Substitutions in a nanobody designed against a putative pre-16S rRNA nuclease

The starting design was a 114-residue nanobody (VHH) set against a putative pre-16S rRNA nuclease from an unclassified Acidobacteriota bacterium; the target chain may be just one domain of that protein. All structures and binding effects described here were predicted by computer, not measured at the bench. Residues are numbered sequentially along each chain, without an antibody numbering scheme.

Target sequence: MSRILAVDWGERRIGLAVSDETRTLARPLPTLHVKGVREGQAGVAAQVVAQGAVRVVLGRPLHMDGRSSALEEKVTAFAAALARRLPSVDLVFWDERLTSVEAASMLRERGERVGRNKGRLDQVAAALLLQSYLDAGCP

Starting nanobody: QVQLVESGGGLVQAEGSLRLSCLVSGDISKVIYMGWYRQAPGKQREFVARILSDGILHYADSVRGRFTISKDNSKKTLYLQMGSLQPEDTAVYYCRLLRDYNYWGQGTQVTVSS

Predicted starting complex, target first:
């Protein structure tokens, strides 16, 4: 099986995680710190190639009431740009409504302050996003 | 909200042709891409072809030159014209739409006999 890469998109920081080849376990990758949208697109695409991923799981940050937001529109545009760059790579949206809350809770349990460790929050959130996708059977 | 219904599958002899259709109901604004996937018995679901909202086409290497994806926006229908079919093309074919979520059809069986 080929690997799956998860993306927790943000305008300045992009959280990343990758699966093993059996699609059983997710591990975080270093957070990408980017100056703009095109750098983020290129950086994620480079990681997809470097990790040998054939699928990208992209977190979708909906409001709790299900309404779209300006951030959701930017994530959709990012997904479209990735699809153009990576013609052989499948894209999947996955629900991330609770992953940032869960990641922050896990960091607090370990005595870490979330505000000081935004890159680590992004790493944990990306890994949780991917793990929940893998546990659901990679739908 | 969005529903996809495939049709056009069936049994065909090798080197034959089939055209699959996928009728889309619901809101198709802001679609990122529409596409076809297939799953043979005992295998993972695999990408076949997709068409992006701006018209860019992508094909899996295994079908390039033999299959053609197209759409008719007025009929809200996605097509897959499959030519030069071989036994290894035997699979359940799924229509897929990527918009705000992942939307899949129920699948249509294509069987290619030798």
């Amino acid at each position: 099986m080929s690997r799956i890469l998860a993306v927790d998109w943000g305008e300045r920081r992009i959280g990343l995680a990758v699966s093993d080849e059996t699609r059983t376990l997710a591990r975080p990758l270093p957070t990408l710190h980017v100056k703009g949208v095109r750098e983020g697109q290129a950086g994620v695409a480079a990681q997809v190639v470097a990790q040998g991923a054939v699928r990208v799981v992209l977190g979708r940050p909906l409001h709790m009431d299900g309404r779209s937001s300006a951030l959701e529109e930017k994530v959709t545009a990012f997904a479209a740009a990735l699809a153009r760059r990576l013609p052989s790579v499948d894209l999947v949206f996955w629900d991330e409504r609770l992953t940032s809350v869960e990641a922050a809770s896990m960091l607090r349990e370990r005595g870490e302050r979330v505000g000081r460790n935004k890159g680590r929050l992004d790493q944990v959130a990306a890994a949780l996003l991917l793990q929940s996708y893998l546990d659901a059977g990679c739908p | 909200q969005v529903q996809l219904v495939e049709s056009g599958g069936g049994l065909v002899q090798a080197e034959g042709s089939l055209r699959l259709s996928c009728l889309v109901s619901g809101d198709i604004s802001k679609v990122i891409y529409m596409g076809w996937y297939r799953q043979a018995p005992g295998k993972q679901r695999e990408f076949v072809a997709r068409i992006l909202s701006d018209g860019i086409l992508h094909y899996a290497d295994s079908v390039r030159g033999r299959f053609t994806i197209s759409k008719d926006n007025s009929k809200k229908t996605l097509y897959l014209q499959m030519g030069s079919l071989q036994p290894e093309d035997t699979a359940v074919y799924y229509c897929r739409l990527l918009r705000d979520y992942n939307y899949w059809g129920q699948g249509t069986q294509v069987t290619v006999s030798s």

The nanobody lay across a helix of the target, a neighbouring strand and the loop between them. In CDR1, K30 formed a salt bridge with target E73, I32 rested against target T76, A79, A80 and F93, and Y33 hydrogen-bonded to target D90 and the L91 backbone. CDR2 covered the end of the helix: L52, D54 and I56 gathered around target R84, while R50 and H58 met the loop. CDR3 followed the strand, with R96, L98 and N102 along target D90 to F93, and D100 and Y101 beside target R60. From the framework, Y37 bonded to target D90, and R45 sat near the like charge of target R55.

Each round made one substitution in the working design, meaning the best design up to that point, and was judged against it.

1. N102S, in CDR3, was predicted to bind better. The asparagine had leaned on target V92 and hydrogen-bonded to the backbone of target F93, whereas the shorter serine only grazed V92. Since the position gave up interactions, the contacts do not explain the gain. N102S was carried into the working design.

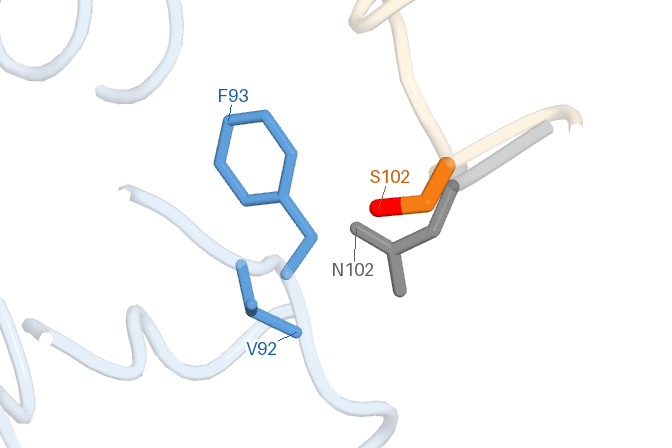
N102S beside target V92 and F93, with the old side chain in gray, the new one in orange and the target's residues in blue. These views use one predicted model apiece and draw its polar contacts as dashes; the discussion ignores those that don't recur across predictions.

2. Y101S, next door in CDR3, left predicted affinity about the same. In the model of the working design the tyrosine lay against target D95 and hydrogen-bonded to it, although the starting model had put it by target R60. Serine made only a glancing contact with target F93, and framework Q44 picked up a hydrogen bond to target R23. A ring that changed partners between models and could be removed at no clear cost was probably not an anchor. The working design kept Y101.

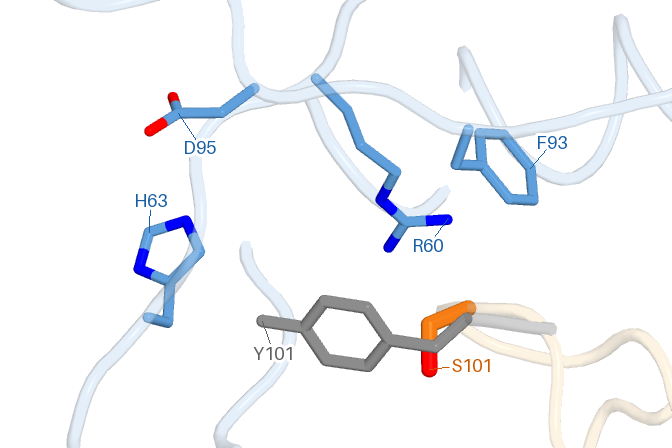
Y101S with target R60, H63, F93 and D95.

3. With D54W, in CDR2, predicted affinity was far lower. The aspartate had formed a salt bridge with R84 on the target helix, and the tryptophan variant could not be placed reliably on the target. Tryptophan can stack against arginine, but here a large neutral ring seems to have been a poor exchange for a small complementary charge. Either the lost charge or the added bulk could have been responsible, and D54 stayed.

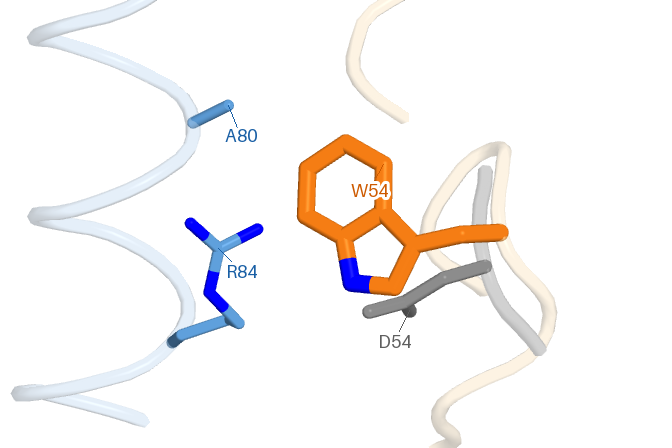
D54W near target A80 and R84.

4. R96A, at the base of CDR3, was predicted to diminish binding sharply. The arginine had done two jobs along the target strand, pairing with the charge of D90 and donating a hydrogen bond to the backbone of L91. An alanine side chain can do neither, and the variant gave no dependable model of the complex. Losing that polar attachment is the likely cause, and the arginine was retained.

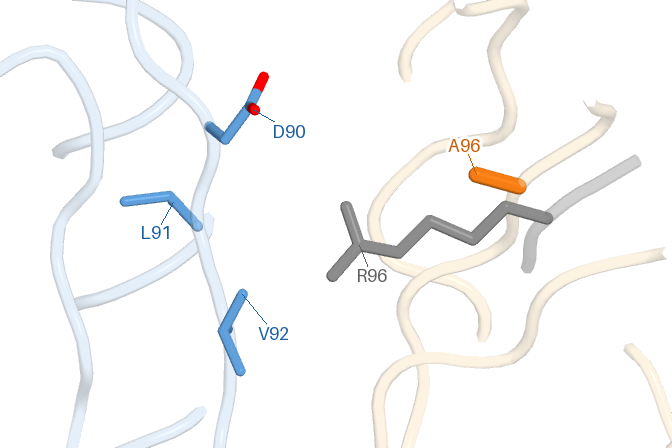
R96A alongside target D90, L91 and V92.

5. The CDR3 substitution L98K was predicted to bind much worse. Leucine had nestled against target L91 and F93, both hydrophobic, while the lysine variant's position on the target was left uncertain. Lysine has a greasy stem, but burying its charged tip without a partner is costly, which plausibly made it unsuitable for this patch. It was not taken forward.

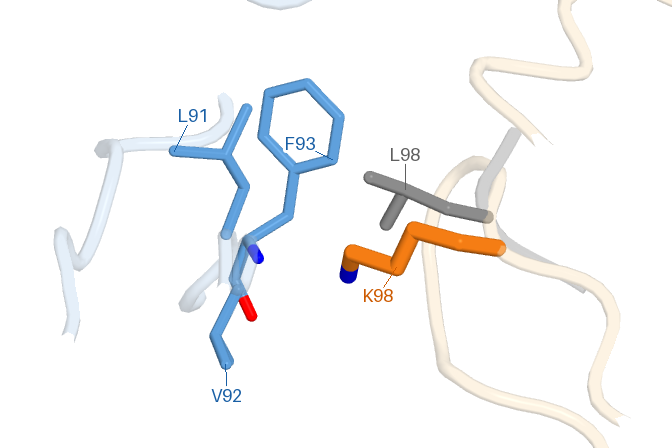
L98K with target L91, V92 and F93.

6. L98F, at the same position, was predicted to boost binding. Phenylalanine kept the leucine's contacts with target L91 and F93 and also reached V92, although binder Y33 no longer pressed against L91. The broader nonpolar ring appears to have covered this stretch of strand more fully. Read alongside the lysine result, this suggested a hydrophobic site with some room to spare. L98F joined N102S in the working design.

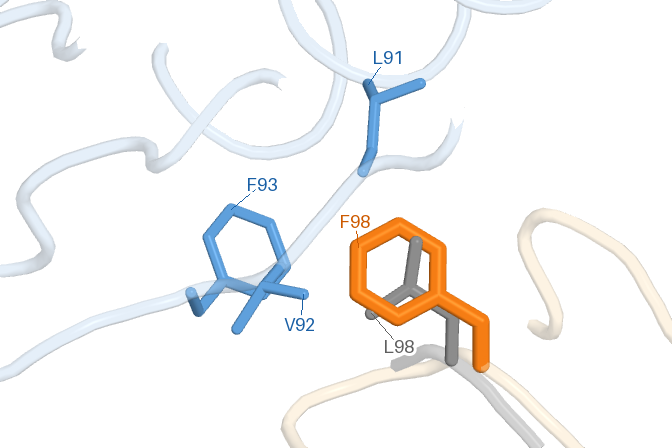
L98F with target L91, V92 and F93.

7. Predicted affinity was higher with D100W, also in CDR3. In the working design the aspartate had only brushed target R60 and F93. Tryptophan settled against R60, P61, E72, V75 and F93 of the target, and its backbone hydrogen-bonded to R60. Elsewhere, binder Y101 came to rest on target R60 and binder Q44 bonded to target R23. The indole probably helped by filling an underused space between the helix and the strands, where proline, valine, phenylalanine and the stems of charged side chains all offer nonpolar surface. D100W was added to the working design.

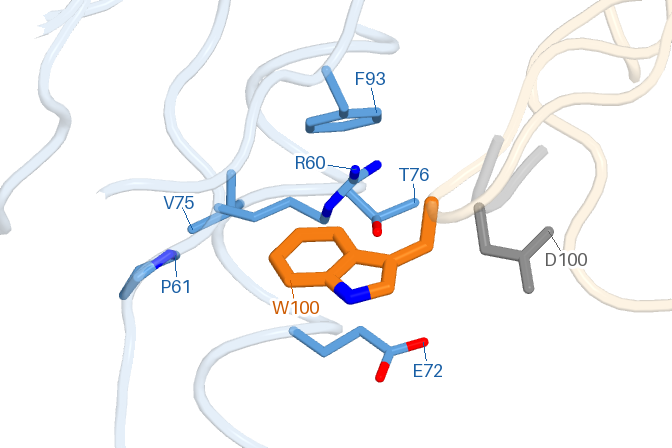
D100W among target R60, P61, E72, V75, T76 and F93.

8. For L52N, in CDR2, the prediction was much weaker binding. Leucine had sat snugly against A83 and R84 of the target helix, but asparagine hardly reached either, and a new contact between binder H58 and target S88 did not make up for it. The two side chains are similar in size, so the likely problem was a polar amide facing an alanine methyl and the aliphatic part of an arginine. L52 remained.

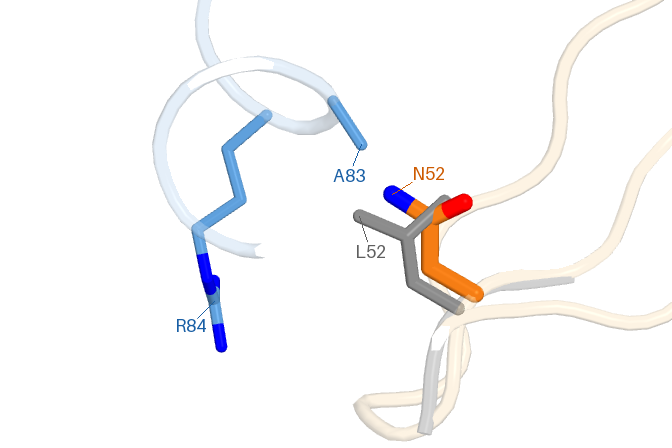
L52N next to target A83 and R84.

9. I32L, in CDR1, gave a far lower predicted affinity. Isoleucine had fitted against target T76, A80 and F93; leucine held on to T76 and F93 but lost A80. Hydrogen bonds also disappeared elsewhere, from binder Y33 to target D90, from binder Q44 to target R23, and from the binder W100 backbone to target R60. Leucine has the same atoms as isoleucine and merely branches one carbon further out, so shape seems to have mattered, with a small misfit perhaps shifting the whole nanobody. The working design kept I32.

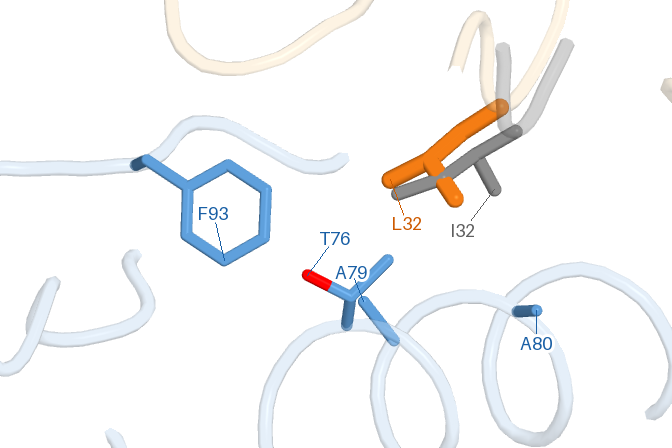
I32L with target T76, A79, A80 and F93.

10. I32F was predicted to bind far worse than the working design. The isoleucine's fit against target T76, A80 and F93 gave way to a complex that could not be modelled with any certainty. Phenylalanine is also hydrophobic, but it is longer, flat and unbranched at the beta carbon. As with leucine, being nonpolar was apparently not enough so close to the helix, and the substitution was dropped.

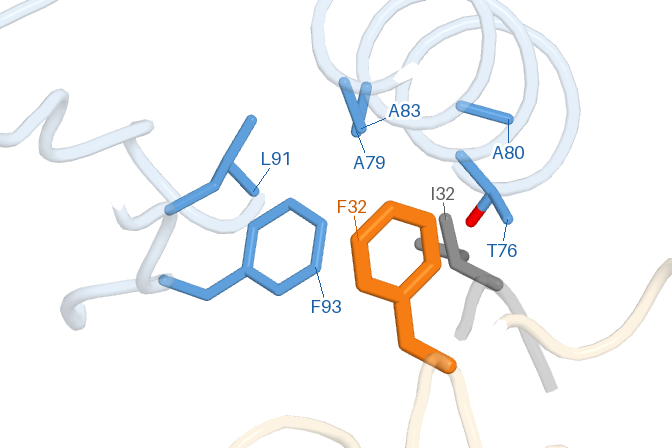
I32F with target T76, A79, A80, A83, L91 and F93.

11. A large fall in predicted affinity followed I32R. This put a long, charged side chain where isoleucine had met target T76, A80 and F93, and no trustworthy binding arrangement emerged. The acidic E72 and E73 lie on the same target helix, but there was no evidence that arginine could make use of them. Together, the variants at this position pointed to a need for a compact, beta-branched hydrophobe, and I32 stayed.

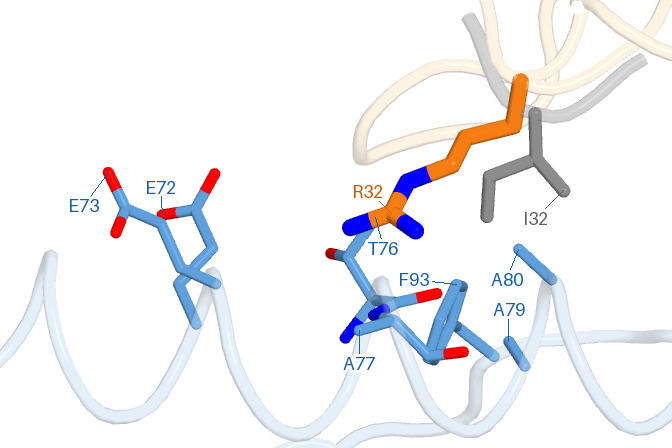
I32R, laid onto the earlier design's pose, with target E72, E73, T76, A77, A79, A80 and F93.

12. R96W, in CDR3, was predicted to reduce binding greatly. Tryptophan offered bulk but no charge to replace the arginine's salt bridge with target D90, and with the docking left unresolved, nothing showed that it could preserve the bond to the target L91 backbone. Because a small and a large neutral residue both fared badly, the site probably depended on arginine's charge and hydrogen bonding more than on its volume. R96 was kept.

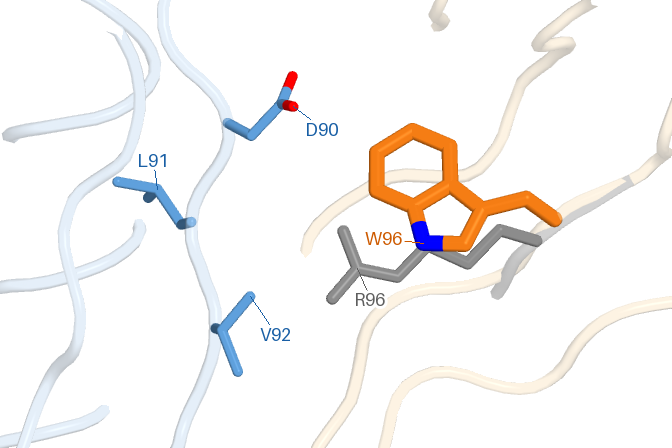
R96W alongside target D90, L91 and V92.

13. F98W, in CDR3, lowered predicted affinity. Tryptophan retained the phenylalanine's contacts with target L91, V92 and F93 and extended to target L58 and A79, while binder H58 gained a contact with target R84. However, binder I32 lost touch with target F93, and binder Y33 lost its hydrogen bond to the target L91 backbone. The larger ring seems to have won its extra surface by crowding out CDR1, making phenylalanine the best fit of the residues tried here. F98 remained in the working design.

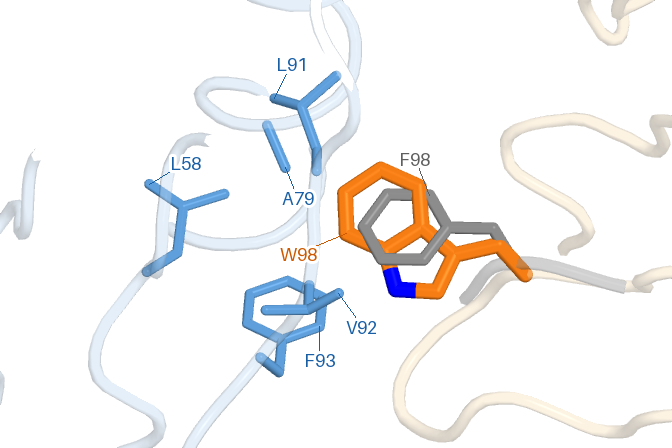
F98W with target L58, A79, L91, V92 and F93.

14. With R50K, in CDR2, the nanobody was predicted to bind worse. Arginine had hydrogen-bonded to the backbone of target A83, L86, P87 and V89, where the helix runs out into the loop. Lysine touched and bonded to P87 alone, and binder Y33 lost its bond to the target L91 backbone. The charge was unchanged, so the loss most likely reflected geometry: a broad guanidinium group can serve a spread of carbonyls that lysine's amino group cannot span. R50 was retained.

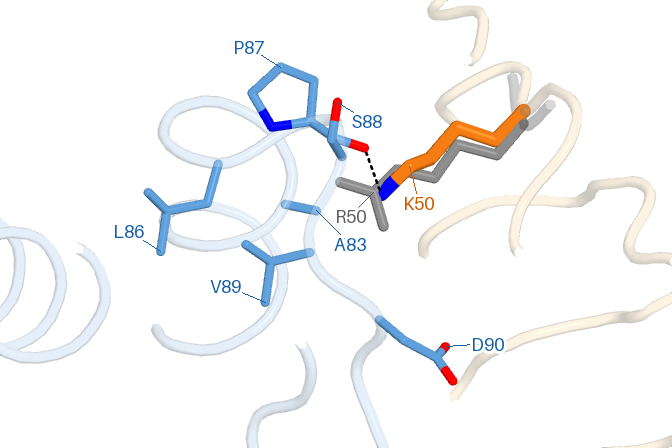
R50K beside target A83, L86, P87, S88, V89 and D90.

15. L52K, in CDR2, was predicted to diminish binding severely. Leucine had covered target A83 and R84, and the lysine variant yielded no credible placement on the target. A positive charge beside R84 may have been unwelcome, but neutral asparagine had also done badly, so the simplest reading is that this position needed a nonpolar side chain. L52 stayed.

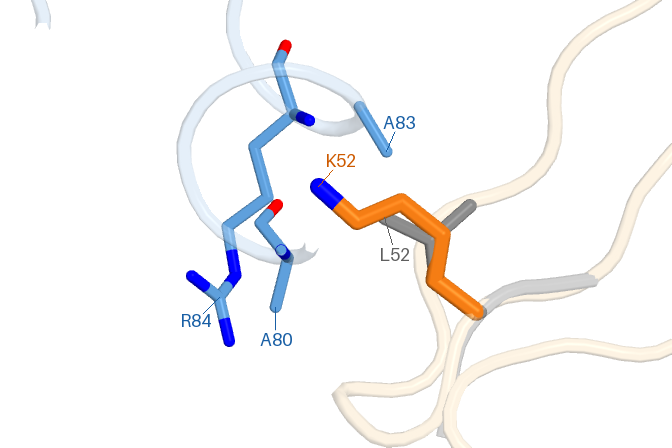
L52K, laid onto the earlier design's pose, with target A80, A83 and R84.

The best design overall was the one reached in round 7, carrying L98F+D100W+N102S, all in CDR3. It was predicted to bind far better than the starting nanobody, and its interface was modelled with confidence.

Final nanobody: QVQLVESGGGLVQAEGSLRLSCLVSGDISKVIYMGWYRQAPGKQREFVARILSDGILHYADSVRGRFTISKDNSKKTLYLQMGSLQPEDTAVYYCRLFRWYSYWGQGTQVTVSS

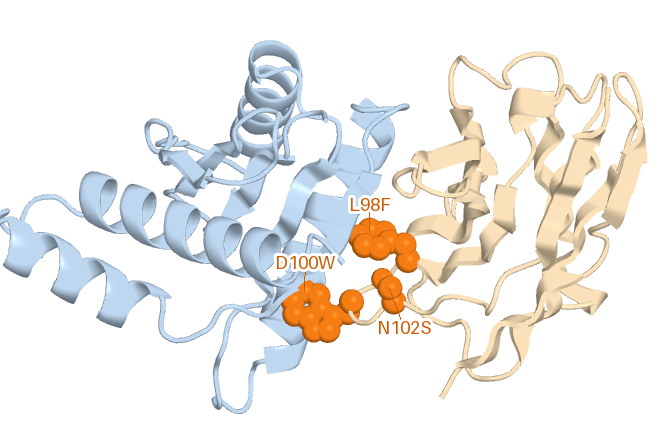
The whole final complex, with the target in pale blue, the nanobody in pale orange and the side chains that differ from the start as orange spheres.

For this target, the predictions favored hydrophobic side chains of closely matched shape around target F93. On the binder, that meant isoleucine at 32 against the helix, phenylalanine at 98 along the strand, and tryptophan at 100 reaching toward target R60, P61 and V75. Leucine at 52 provided a further nonpolar contact over target A83 and R84.

Around these, the predictions favored specific polar partners: arginine at 96 for target D90 and the L91 backbone, arginine at 50 for the backbone at the end of the helix, and aspartate at 54 for target R84. Binder Y33 and Y37 also bonded to target D90 in the final model, though neither was varied. Position 101 tolerated serine, and 102 did better with serine than with asparagine.

The changes to avoid, according to the predictions, were charged or polar residues at the hydrophobic positions, loss of either salt bridge, and oversized rings at 32 or 98. Even the conservative I32L and R50K reduced predicted affinity. Added bulk was favored where a side chain had left target surface uncovered, provided it did not disturb the neighbouring contacts.